Client: The target is a DUF2958 domain-containing protein from Acidobacteriota, and its site mixes aromatic and aliphatic side chains with serines and glutamates. How does a minibinder cover greasy surface while satisfying the polar groups beside it?

Target: MSELLPEKLKIALPKISAQDGSKNPTVFAVFQFPLSGWIWFVTEADSYEDDICFFGYVVGLEREWGYFCLSELESVDIEGVRVRRDVDHVQRPLSECLQKYGLVEN

Starting binder: SEEEEKEVMAKSMEIIKEMLEGGEDNHKAIKDYVTELMQERFPGVSAKTIAIIVVIGFLHVPRVLRRNAAAAGDDGDDRSRRRRRLRLR

Consultant: The starting design lays its third helix across the site, with help from its second helix and tail. All structures and binding effects here are computed, not measured, and may be mistaken.

Client: The first trial changes the binder's third helix with I56→L/L59→R/P62→A. What happens?

Consultant: It ranks far lower than the start, with no reliable pose. Binder L59 originally rests against target W38, W40 and V76, a greasy patch that plausibly rejects a charge, though the substitutions cannot be judged separately.

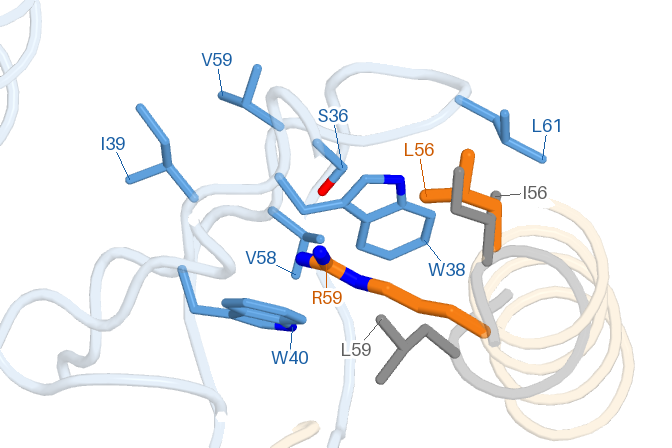
L59→R and I56→L are overlaid on the earlier pose near target W38, W40 and L61, with old side chains gray, new ones orange and target residues blue. Throughout, dashed lines are the polar contacts of just the one model drawn; the text follows the consensus of the predictions, so the two can differ.

Client: What about H60→V/P62→H/R66→Y?

Consultant: Predicted binding is far worse, and the placement is uncertain. Binder H60 covers target W38 and L61, while P62 and R66 meet target E72. Tyrosine cannot reproduce the arginine's salt bridge, which may contribute.

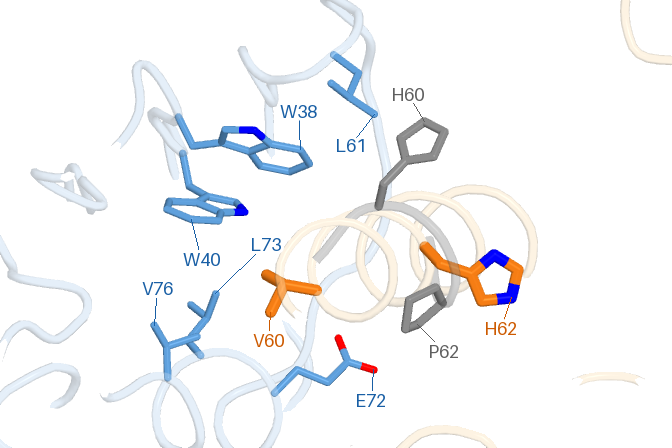
H60→V and P62→H are overlaid on the earlier pose near target W38, L61 and E72.

Client: And R66→M/S80→L?

Consultant: That ranks lower. Methionine gives up the salt bridge to target E72, and binder position 80, in the tail, makes no lasting contact either way. The pose shifts and sheds other contacts, so the arginine may help hold the helix in place.

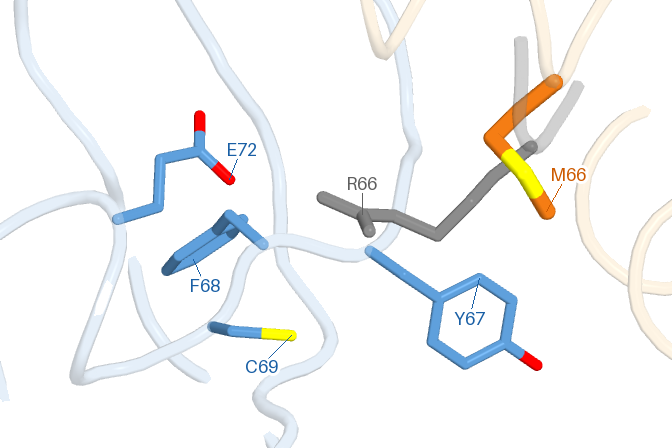
R66→M appears with target Y67, C69 and E72.

Client: How does K31→R/H60→L/R63→E fare?

Consultant: It is predicted to bind far more weakly, with no dependable pose. Binder K31, on the second helix, originally hydrogen-bonds to target S75, and R63 pairs with target E64. Putting an acid opposite that acid is a likely liability.

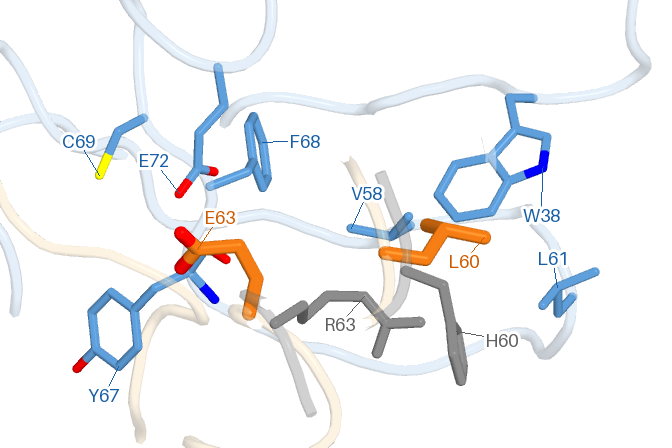
R63→E and H60→L are overlaid on the earlier pose near target W38, V58 and L61.

Client: Next is K48→P/L59→K.

Consultant: This ranks far lower and has no trustworthy placement. Again a charge replaces the leucine facing the target's tryptophans. Proline also removes the binder's salt bridge to target E79 and could disturb the third helix.

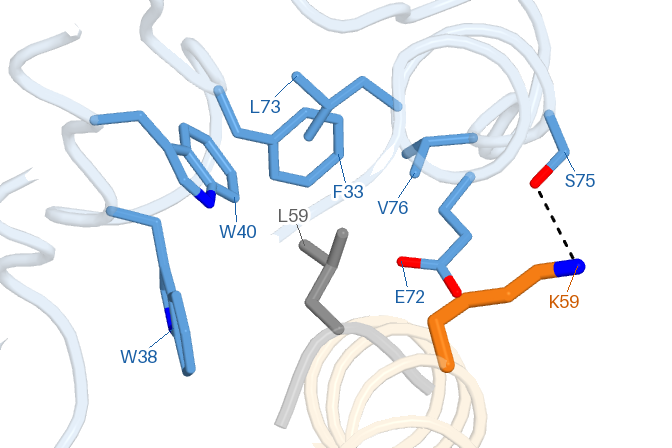
L59→K appears with target W38, W40 and V76.

Client: What does K48→D/A51→L do?

Consultant: Predicted binding is far worse, without a settled pose. Aspartate could repel target E79, and leucine may be too bulky where binder A51 just grazes target I78.

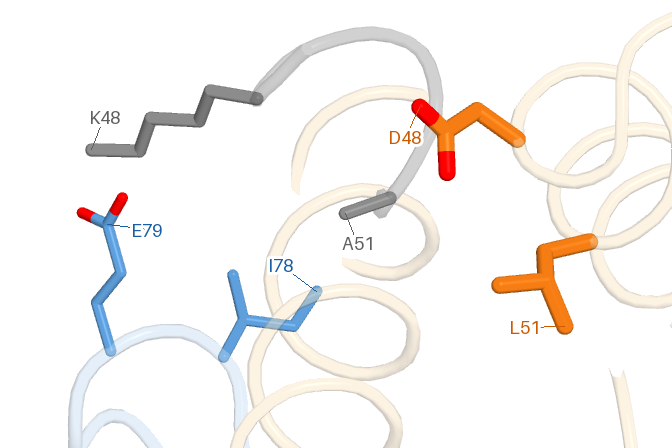
K48→D and A51→L are overlaid on the earlier pose beside target I78 and E79.

Client: And I56→D/P62→S?

Consultant: It is predicted to bind better and becomes the running best. Where isoleucine lay against target S36, W38 and L61, aspartate hydrogen-bonds to S36 and W38, suggesting that this spot rewards an acceptor. Serine only brushes target E72, but removing a mid-helix proline could also help. The pose shifts, bringing binder M9 onto target L61 and binder R66 onto target Y67.

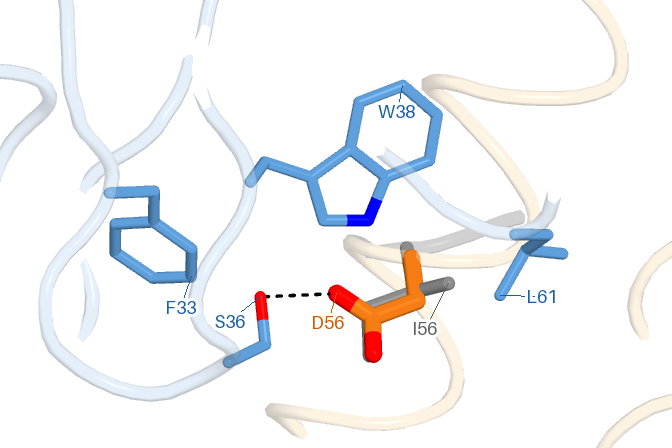
I56→D appears with target S36, W38 and L61.

Client: On that new background, what about V55→E/L59→W/H60→F?

Consultant: It ranks far lower, and no pose is convincing. Binder V55 nestles among target F33, V76 and I78, probably a poor home for a carboxylate. Tryptophan might also overcrowd the leucine's place.

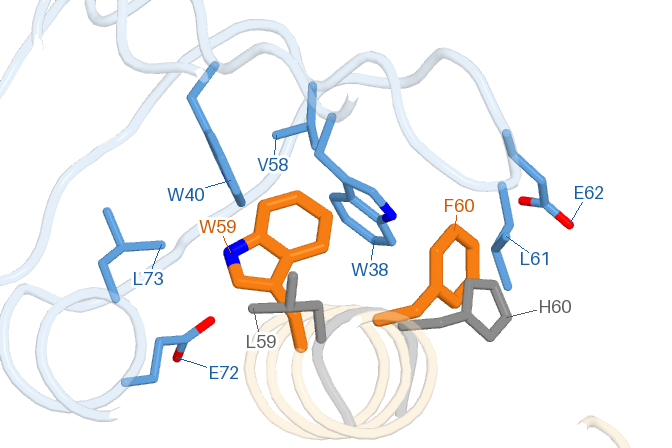
H60→F and L59→W are overlaid on the earlier pose near target W38, W40 and L61.

Client: How about K31→L/Q39→M/K48→L?

Consultant: The rank is about the same, so the running best stays. Binder L31 still touches target S75 without the hydrogen bonds, L48 gives up the salt bridge to target E79, and position 39 makes no steady contact. Both lysines look dispensable.

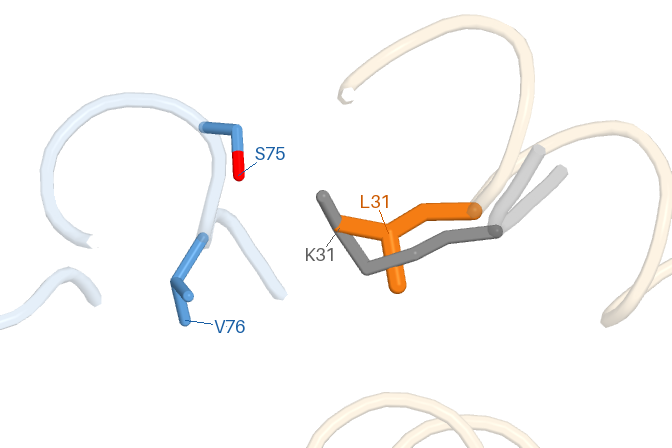
K31→L appears beside target S75 and V76.

Client: What comes of I52→Q/H60→F/R85→E?

Consultant: It is predicted to bind far more weakly. Binder I52 touches target L35 and I78, whereas glutamine keeps only I78. Phenylalanine retains the histidine's partners, while the tail loses its salt bridge to target E64. Lost greasy contact or the reversed charge could be responsible.

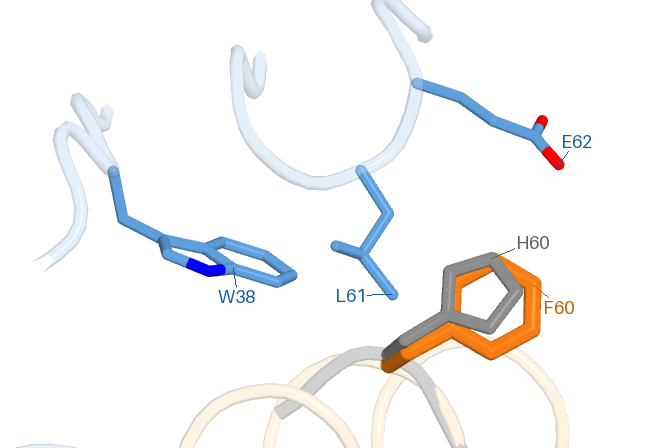
H60→F appears with target W38, L61 and E62.

Client: And K31→E/R66→F?

Consultant: That ranks lower. Glutamate still hydrogen-bonds to target S75, though no longer to its backbone. Phenylalanine keeps target Y67 but loses C69 and the E72 salt bridge, and the pose shifts. An aromatic ring seems an incomplete replacement for this arginine.

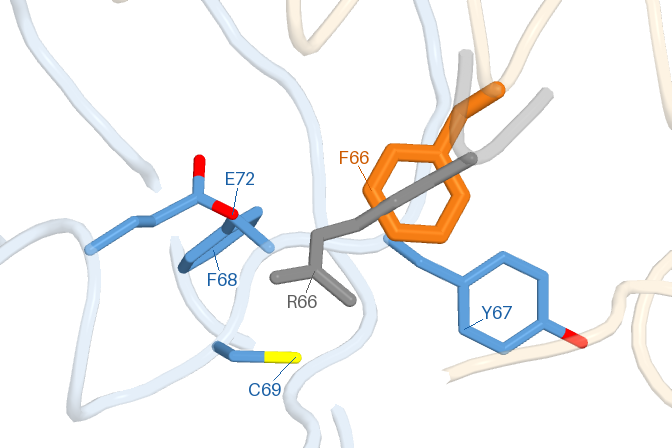
R66→F appears with target Y67, C69 and E72.

Client: Next comes M9→H/R63→N/R66→I.

Consultant: Predicted binding is far worse. Histidine, on the first helix, still meets target L61. Asparagine trades contact with target V58 and salt bridges to E62 and E64 for hydrogen bonds to E64 and the Y67 backbone. Isoleucine loses the bridge to target E72. The pose shifts, and the new bonds apparently fail to compensate.

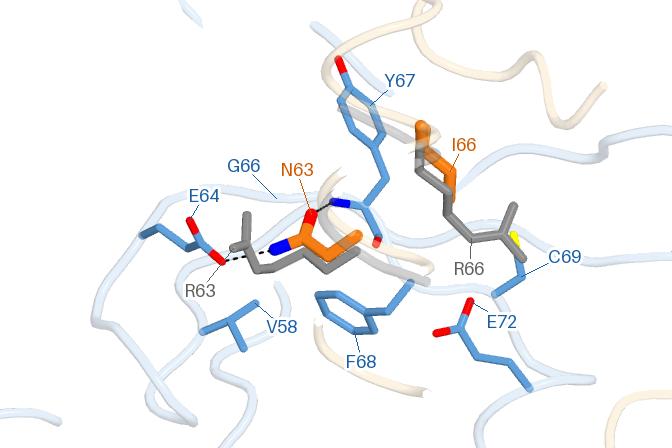
R63→N and R66→I appear with target V58, E64, Y67 and E72.

Client: What about A51→E/D56→A?

Consultant: This ranks far lower. Alanine touches target W38 but cannot make the aspartate's hydrogen bonds, and the new glutamate sits close to target E79. Either the missing bonds or charge repulsion could explain it.

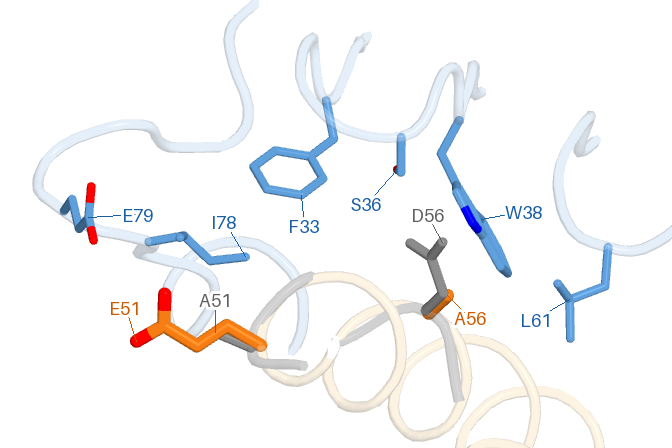
D56→A and A51→E appear with target S36, W38, I78 and E79.

Client: And H60→F/R85→V/L86→V?

Consultant: Predicted binding is essentially unchanged, and none is kept. Phenylalanine again covers target W38, L61 and E62. Binder V85 drops the bridge to target E64, and position 86 has no steady contact before or after. This points to I52→Q or R85→E as the likelier cause of the earlier drop with H60→F.

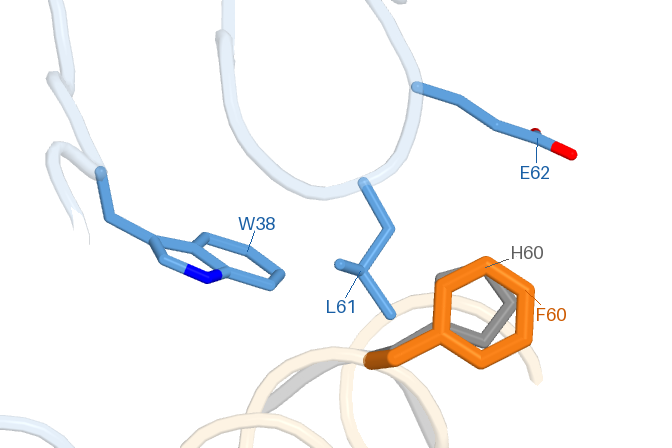
H60→F is shown against target W38, L61 and E62.

Client: How does D56→F/R67→Y do?

Consultant: It ranks far lower, with no credible pose. Phenylalanine cannot replace the hydrogen bonds to target S36 and W38, and tyrosine removes binder R67's salt bridge to target E64. Both losses may matter.

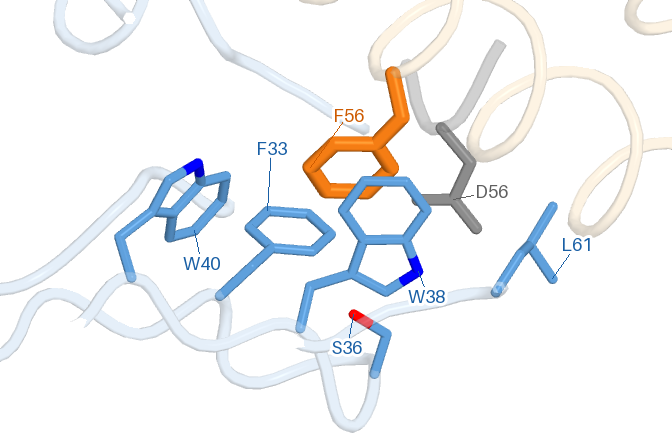
D56→F appears with target S36, W38 and L61.

Client: What about K31→L/K48→L/R63→L?

Consultant: It is predicted to bind far more tightly and becomes the running best. Binder L31 touches target S75 and L48 skims target I78, as in the trial with Q39→M that left the rank level, so R63→L is the likeliest source of the gain. That leucine gives up salt bridges to target E62 and E64 but lies against W38, V58, E64 and G66. Covering this surface with a nonpolar group seems worth more than those charge pairs.

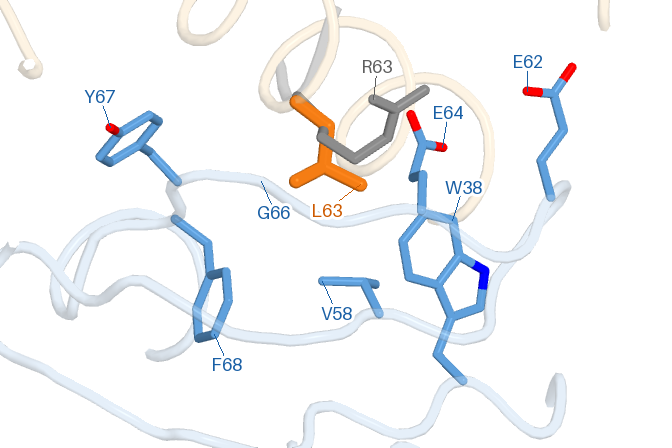
R63→L appears with target W38, V58, E64 and G66.

Client: Building on that, what does D78→H/R87→H do?

Consultant: The rank hardly moves, so neither is kept. Both lie in the binder's tail and start without steady contacts. H78 merely grazes target S17 and D20, and H87 stays unengaged.

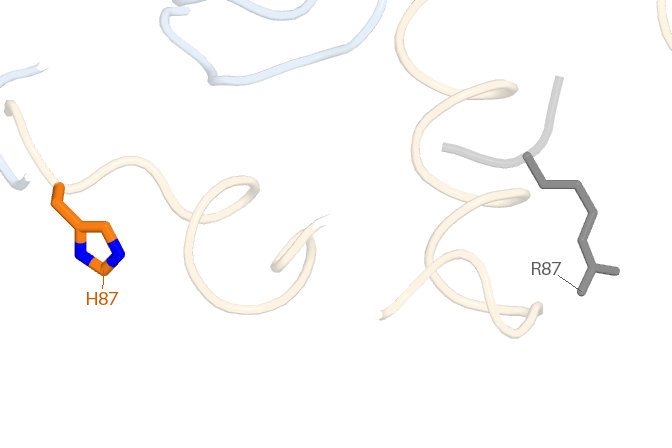
R87→H is shown with the old binder overlaid on the new pose and no target residue close enough to draw.

Client: And V55→K/F58→S/R83→Q?

Consultant: Predicted binding is far weaker, and the pose is unresolved. Lysine puts a charge where valine meets target F33, V76 and I78, echoing the glutamate tried there. Serine also removes the ring lying against target E72, while binder R83 had only a marginal contact with target D20.

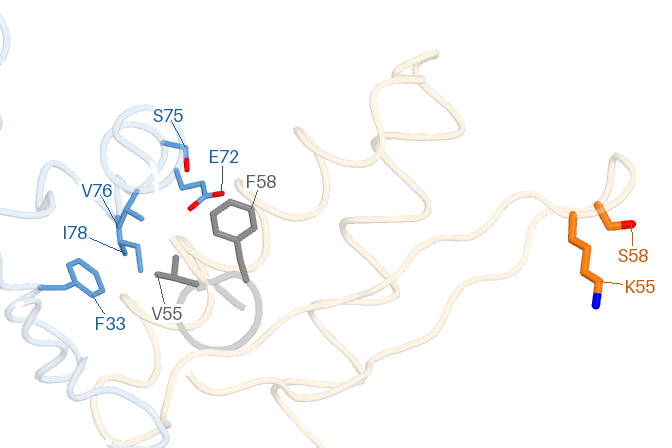
V55→K and F58→S are overlaid on the earlier pose near target F33, E72, V76 and I78.

Client: What about R79→E/R82→L/R87→H?

Consultant: It ranks about level, and the running best stands. None of these tail arginines holds the target steadily. Binder L82 gains a backbone hydrogen bond to target Y67, with no evident benefit.

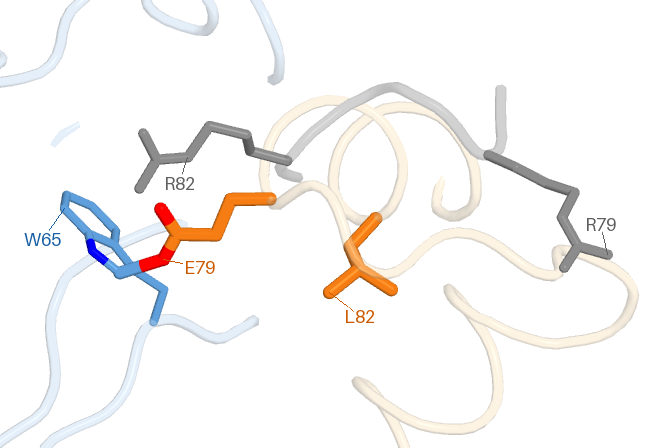
R82→L and R79→E appear near target W65, with the old binder overlaid on the new pose.

Client: Which design is best overall?

Consultant: The one carrying K31→L/K48→L/I56→D/P62→S/R63→L. It ranks far higher than the start, and its predicted interface is confident.

Final binder: SEEEEKEVMAKSMEIIKEMLEGGEDNHKAILDYVTELMQERFPGVSALTIAIIVVDGFLHVSLVLRRNAAAAGDDGDDRSRRRRRLRLR

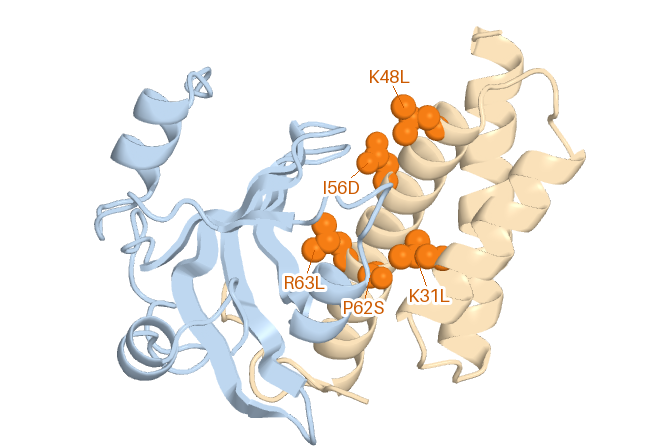
The final complex shows the target in pale blue, the binder in pale orange and the substituted side chains as orange spheres.

Client: So what does this target want from a binder?

Consultant: The predictions favor a helix with aliphatic side chains at binder positions 52, 55, 59 and 63, covering the target's greasy surface from L35 and I78 across F33, W40 and W38 to V58. They also favor particular polar partners: aspartate at binder 56 for target S36 and W38, arginine at 66 for target E72, and probably arginine at 67 for target E64. Binder 60 accepts histidine or phenylalanine, 31 and 48 accept leucine, and the best design has serine rather than proline at 62. Several tail positions tolerate change.

The predictions argue against charges at binder 55 or 59, acids facing target E64 or E79, and losing D56 or R66. Because every trial combines substitutions, these preferences for single positions remain inferences.